Client: The target is cytochrome c from Planctomycetota.

Target sequence: MSLLCLSLALCMGGVAHGQSKAYITKIMQGRLESTEKLMAGLAINDWSRIEQGTDALLKATQPVGWQGPLKRELDERDDALRNAIKTLSTFVDGKNGDGARLIFIQVVTLCMDCHNVEREFK

Starting minibinder: SSREEVRRELARLIAEAQDLLETDEGIDPEEVIEVLKKRLRLLIEGDGASREAGEAFARALNELAEKARQ

Modelled complex:
């Protein structure tokens, strides 16, 4: 009884958030790897890496479609992140290194804001 | 606020890395990038605001600068 109830509670907990923890972890790992590639390019002024990192970030930040009690807050932050990355892409297309670095800083803080919201909810 | 502190830290990280690579010909850019990646990962994961993490990063950059000058 208690072992089965504990197993069901763990499964229902994951389903209650709308996506599996493994799926969310994979998305976040991809976002982190893309962010690291972009930062590497910015640090050494390597436009090929900057462009690759920006493209990877655009792909990695497709809407997640968050579910659960924080849906609105997480979707809003996910939208803000995507908008910042679109602005970044504009600066990268124009090879504006100063603009790209400023928006990159904003991108990282938006990632952290979303993580802080999830952490504080628990 | 912790958020404003992180913004300042990121600006410093990138500026210090760029300045280091511009002034020291002997520094391997890939080593600087690896130091930056470790720090970025800690900042994003929420554990990187500690004084110890900031001091470790500063030591790593100083070691690369000293290596390049020898």
């Amino acid at each position: 009884m208690s072992l089965l109830c504990l197993s069901l509670a763990l499964c229902m907990g994951g389903v209650a958030h709308g996506q599996s923890k493994a799926y969310i972890t994979k998305i976040m790992q991809g976002r982190l790897e893309s962010t690291e590639k972009l930062m590497a390019g910015l640090a050494i002024n390597d436009w090929s890496r900057i462009e690759q990192g920006t493209d990877a970030l655009l792909k990695a930040t497709q809407p997640v479609g968050w579910q659960g009690p924080l849906k609105r807050e997480l979707d809003e932050r996910d939208d803000a992140l995507r908008n910042a990355i679109k602005t970044l892409s504009t600066f990268v297309d124009g090879k504006n290194g100063d603009g790209a670095r400023l928006i990159f800083i904003q991108v990282v803080t938006l990632c952290m804001d979303c993580h802080n919201v999830e952490r504080e909810f628990k | 606020s912790s958020r404003e502190e992180v913004r300042r830290e990121l600006a410093r990280l990138i500026a210090e890395a760029q300045d280091l690579l511009e002034t020291d010909e002997g520094i391997d850019p890939e080593e600087v990038i690896e130091v930056l990646k470790k720090r970025l990962r800690l900042l994003i994961e929420g554990d990187g605001a500690s004084r110890e993490a900031g001091e470790a990063f500063a030591r790593a950059l100083n070691e690369l600068a000293e290596k390049a000058r020898q």

Consultant: All structures and outcomes here are computed predictions, not measurements.

Client: In the first trial, is there a gain, a loss or no change from Q18H with L43M?

Consultant: A predicted loss. Binder Gln18 hydrogen-bonds to the backbone of target Leu42 and rests against Ala43, while binder Leu43 only grazes target Met112. The variant has no reliable placement; perhaps a rigid histidine ring cannot reproduce glutamine's bond.

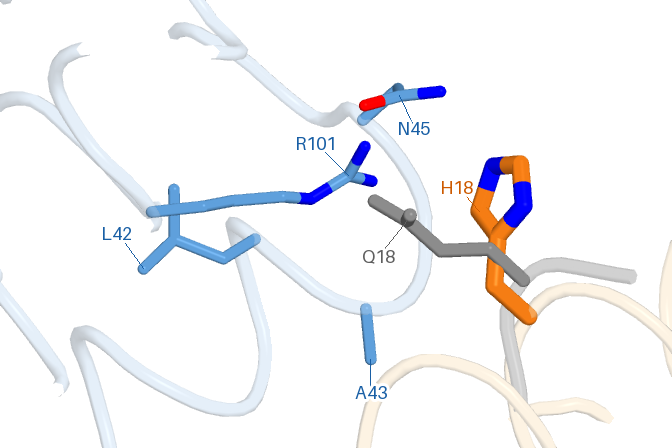
Q18H, with the old side chain gray, the new one orange, and target Leu42 and Ala43 blue. Each close-up shows one of several predicted models, with close polar atoms joined by dashes; the discussion ignores those that don't recur across predictions.

Client: Is R3Q with L10E beneficial, detrimental or neutral?

Consultant: Detrimental in the prediction. Binder Arg3 forms a salt bridge with target Asp113, and binder Leu10 contacts target Ile105 and Val108. The new contacts are uncertain, but losing a charge pair and burying an acid could both hurt.

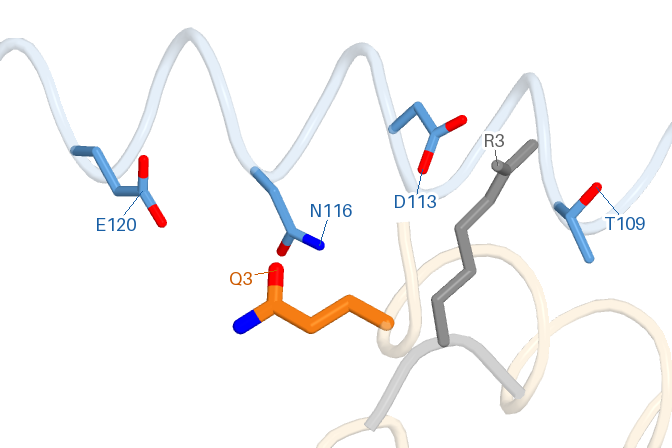
R3Q overlaid on the earlier pose, near target Thr109 and Asp113.

Client: Which binds more tightly, the A11F, I33M, K37L variant or the starting design?

Consultant: The starting design, by a wide predicted margin. Its Ile33 sits against target Ala40 and Ile44, its Lys37 meets target Glu36, and its Ala11 brushes target Ile105. The variant cannot be placed confidently, leaving the cause unclear.

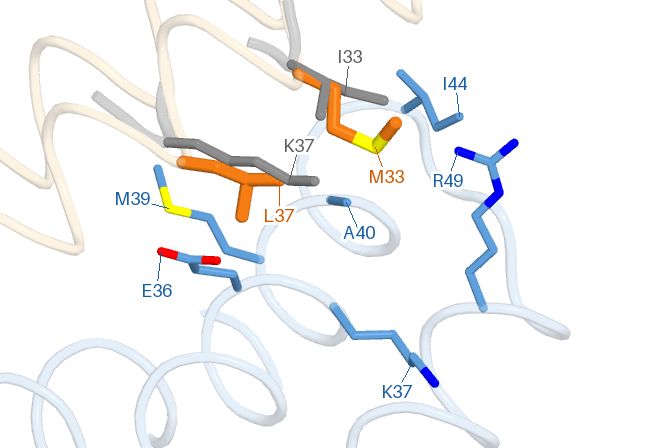
I33M and K37L beside target Glu36, Ala40 and Ile44.

Client: Does Q18L with K37R reduce affinity?

Consultant: Yes, predicted affinity falls, and no dependable pose emerges. Leucine's side chain cannot hydrogen-bond to target Leu42, which may matter, though arginine might also fit differently against target Glu36.

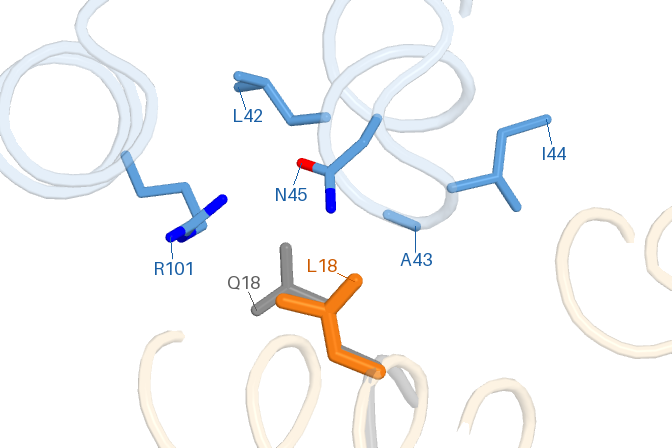
Q18L near target Leu42 and Ala43.

Client: Do L10V, L36F and L40W improve or worsen binding?

Consultant: They worsen predicted binding. These binder leucines cover a largely hydrophobic surface including target Met39, Ile105 and Val108. The new arrangement is unresolved, but aromatic rings may be too bulky there.

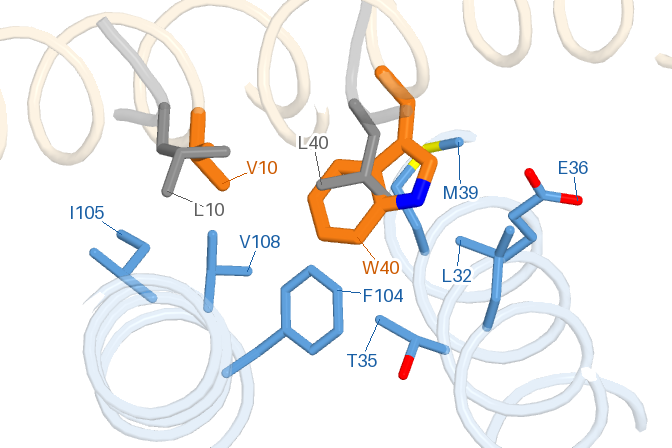
L40W and L10V among target Met39, Ile105 and Val108.

Client: Gain, loss or no change from P29K with L43I?

Consultant: A large predicted gain, making this the best design so far. Binder Lys29 settles against target Ile44, which proline hardly reached, while binder Ile43 still only grazes target Met112. Lysine's long hydrocarbon stem may pack better, and replacing proline may relax the second helix, but neither mutation is tested alone. The gain comes despite losing a contact with target Thr35 and backbone hydrogen bonds to target His115 and Arg119.

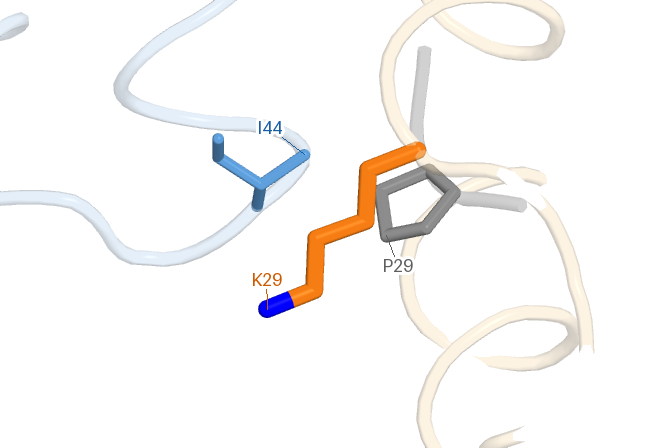
P29K beside target Ile44.

Client: With those carried forward, how would you label E30S with I33V?

Consultant: Strongly detrimental, as modelled. Serine cannot keep binder Glu30's salt bridge to target Arg49, and valine offers less surface to target Ala40 and Ile44. Either could explain it, though the variant's pose is uncertain.

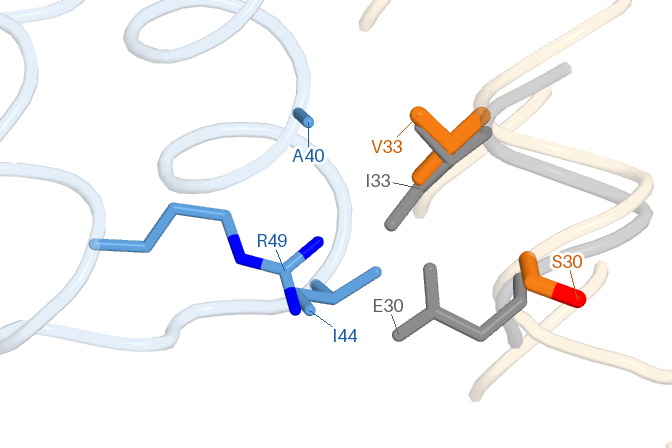
I33V and E30S facing target Ala40, Ile44 and Arg49.

Client: Which binds more tightly, K37L with R41E or the best design so far?

Consultant: The best design so far is predicted to be much tighter. Its Lys37 and Arg41 both meet target Glu36, the arginine through a salt bridge. No trustworthy complex emerges, plausibly because two positive charges vanish and one acid would face another.

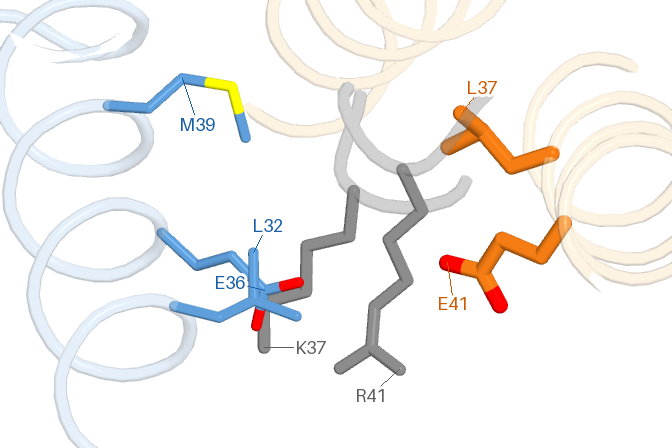
R41E and K37L overlaid on the earlier pose, near target Leu32 and Glu36.

Client: Do R3K, I33W and R41H reduce affinity?

Consultant: Yes, expected affinity drops sharply. The binder's Arg3 and Arg41 pair with target Asp113 and Glu36, respectively. Without a reliable pose, I can only infer that shorter replacements miss those acids, or that tryptophan crowds target Ala40 and Ile44.

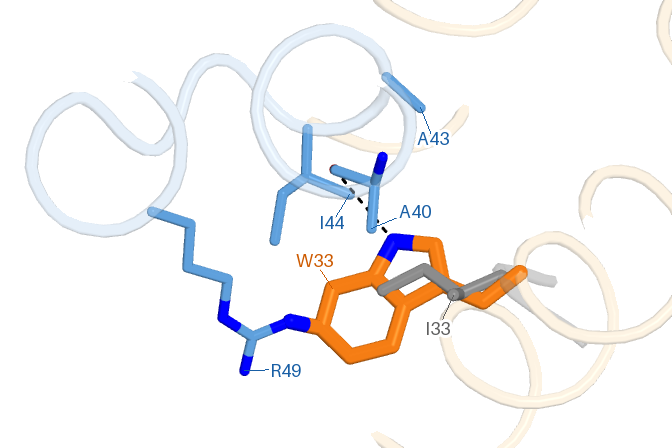
I33W beside target Ala40 and Ile44.

Client: Is binding better or worse with A17G, E30H and K37R?

Consultant: Much worse in the prediction, with the new contacts undetermined. Histidine removes the negative charge opposite target Arg49. Binder Ala17 scarcely reaches target Ala43, but glycine could loosen the first helix. Arginine preserves the charge near target Glu36, though not the shape.

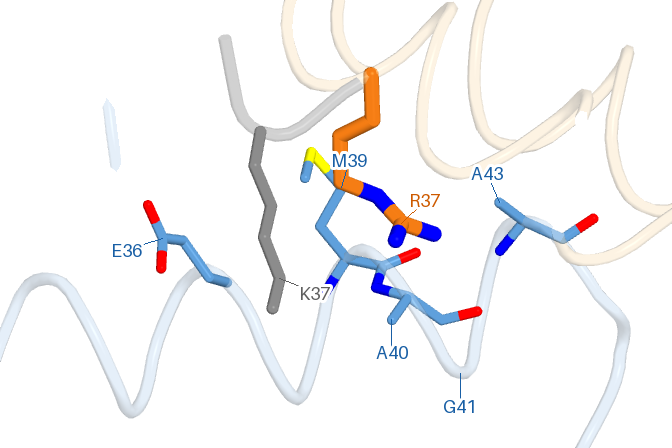
K37R overlaid on the earlier pose, near target Glu36, Met39 and Ala40.

Client: Gain, loss or no change from R3E, E22K and K37P?

Consultant: A large computed loss, with no clear docking position. Binder Glu3 would probably repel target Asp113, and proline could kink the second helix where it meets target Glu36. Binder Glu22 has only a marginal contact with target Asn45 to lose.

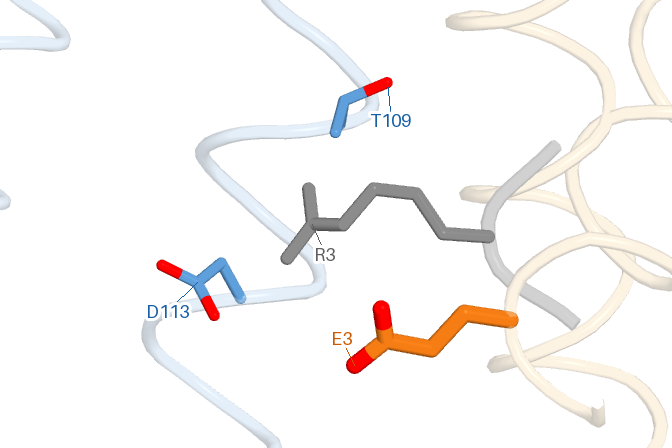
R3E near target Thr109 and Asp113.

Client: Are Q18T, R41K and I43V beneficial, detrimental or neutral?

Consultant: They are predicted to be very detrimental. Each shortens a binder side chain, facing target Leu42, Glu36 and Met112 respectively. The resulting geometry is unknown, but similar chemistry may be insufficient without the same reach.

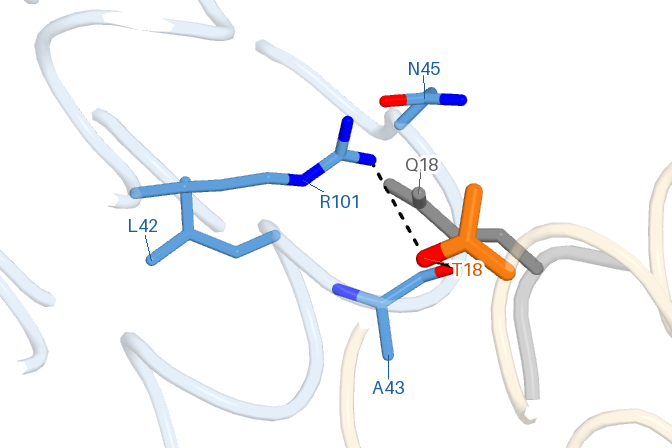
Q18T beside target Leu42 and Ala43.

Client: How does L36Y with R41V compare with the best design so far?

Consultant: Its modelled binding is far weaker. Valine cannot form binder Arg41's salt bridge to target Glu36, and tyrosine may fit target Met39 less well than binder Leu36 does. There is no convincing pose to confirm either idea.

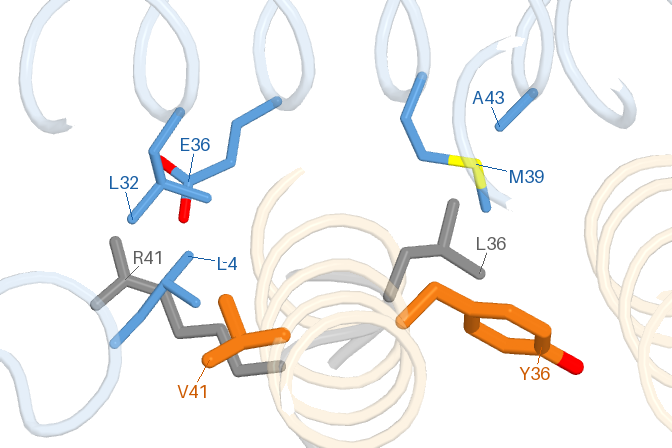
R41V and L36Y near target Leu32, Glu36 and Met39.

Client: Do E30A, L36Q and K37R lower affinity?

Consultant: Yes, predicted affinity falls steeply, and the placement is again doubtful. Alanine cannot pair with target Arg49, and glutamine would put a polar amide against target Met39. Both are plausible costs, and K37R's share cannot be separated.

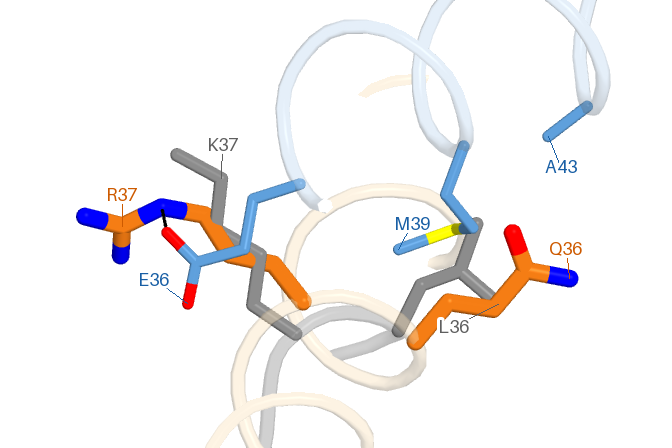
L36Q and K37R beside target Glu36 and Met39.

Client: Does Q18M with K29R improve or worsen binding?

Consultant: It greatly worsens computed binding. Methionine lacks the amide that bonds to target Leu42, and arginine may sit differently on target Ile44. The variant's own contacts remain unresolved.

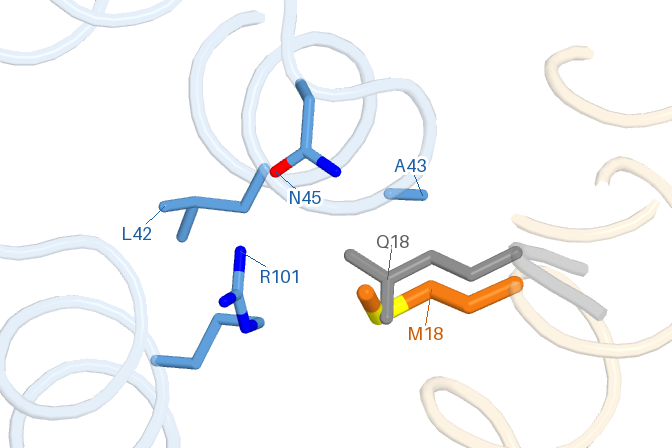
Q18M near target Leu42 and Ala43.

Client: Gain, loss or no change from R7L, Q18N and E30K?

Consultant: A large predicted loss. Binder Leu7 keeps arginine's contact with target Ile105 and adds target Val108, Thr109 and Met112. However, binder Asn18 bonds to the backbone of target Ala43 instead of Leu42, and binder Lys30 gives up the salt bridge to target Arg49. Elsewhere, some packing appears and some disappears, including binder Lys29 on target Ile44. Extra hydrophobic contact apparently does not make up for these disruptions.

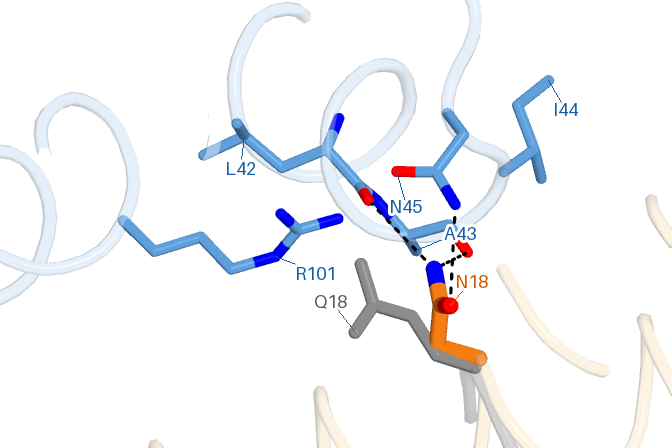
Q18N beside target Leu42, Ala43 and Ile44.

Client: Which label fits S2L, L10A and E45F: beneficial, detrimental or neutral?

Consultant: Beneficial in the prediction, so all three are kept. Binder Ser2 and Glu45 had no stable partners, whereas Leu2 lies against target Met112 and Phe45 against target His115. Binder Ala10 retains leucine's contacts with target Ile105 and Val108.

Binder Ala11, Leu13 and Ile14 also gain contacts with target Ile105, Phe104 and Met39 respectively, while binder Ile44 leaves target Val108. The small alanine may let the first helix settle closer, but the credit belongs to the combination.

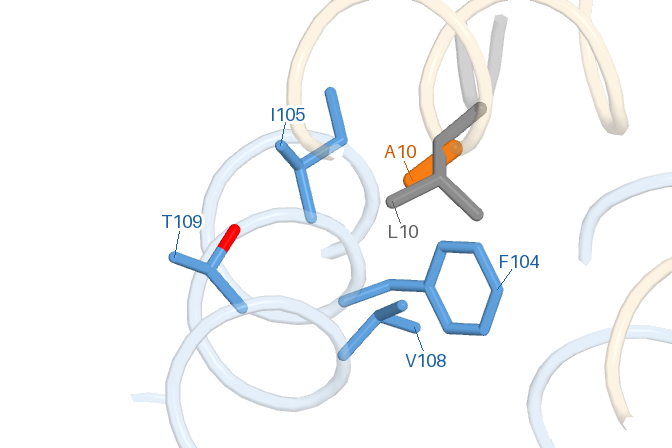
L10A near target Phe104, Ile105 and Val108.

Client: Which design is best overall?

Consultant: That one, carrying S2L, L10A, P29K, L43I and E45F. It is predicted to bind far better than the start, with a confidently modelled interface.

Final sequence: SLREEVRREAARLIAEAQDLLETDEGIDKEEVIEVLKKRLRLIIFGDGASREAGEAFARALNELAEKARQ

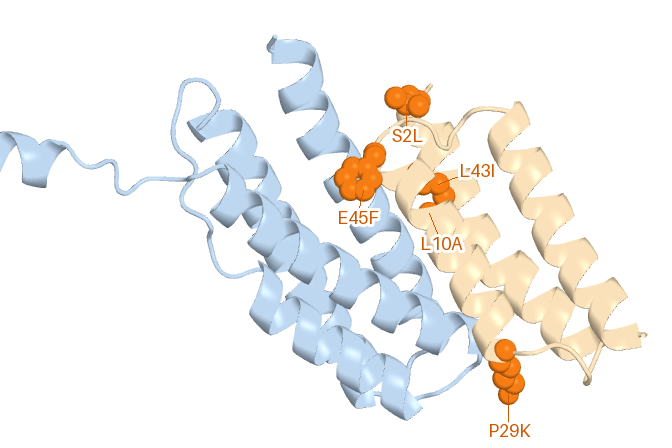
The final complex, with the target pale blue, the binder pale orange and the changed side chains as orange spheres.

Client: What does this target want from a binder?

Consultant: The predictions favor two helices with a hydrophobic face. On the binder's first helix, Leu2 and Val6 cover target Met112, small Ala10 and Ala11 meet target Ile105, and Leu13 and Ile14 meet target Phe104. On the second, Lys29 and Ile33 cover target Ile44, Leu36 and Leu40 cover target Met39, and Ile44 and aromatic Phe45 engage target Cys111 and His115.

Around that face, they favor matched polar partners: binder Arg3 for target Asp113, binder Glu30 for target Arg49, binder Lys37 and Arg41 for target Glu36, and binder Gln18 for the backbone of target Leu42.

They disfavor combinations that remove, reverse or shorten those partners, put aromatic rings at binder positions 33, 36 or 40, make position 10 or 36 polar, or introduce glycine or proline within a helix. Because every trial combines mutations, each single-position preference remains an inference.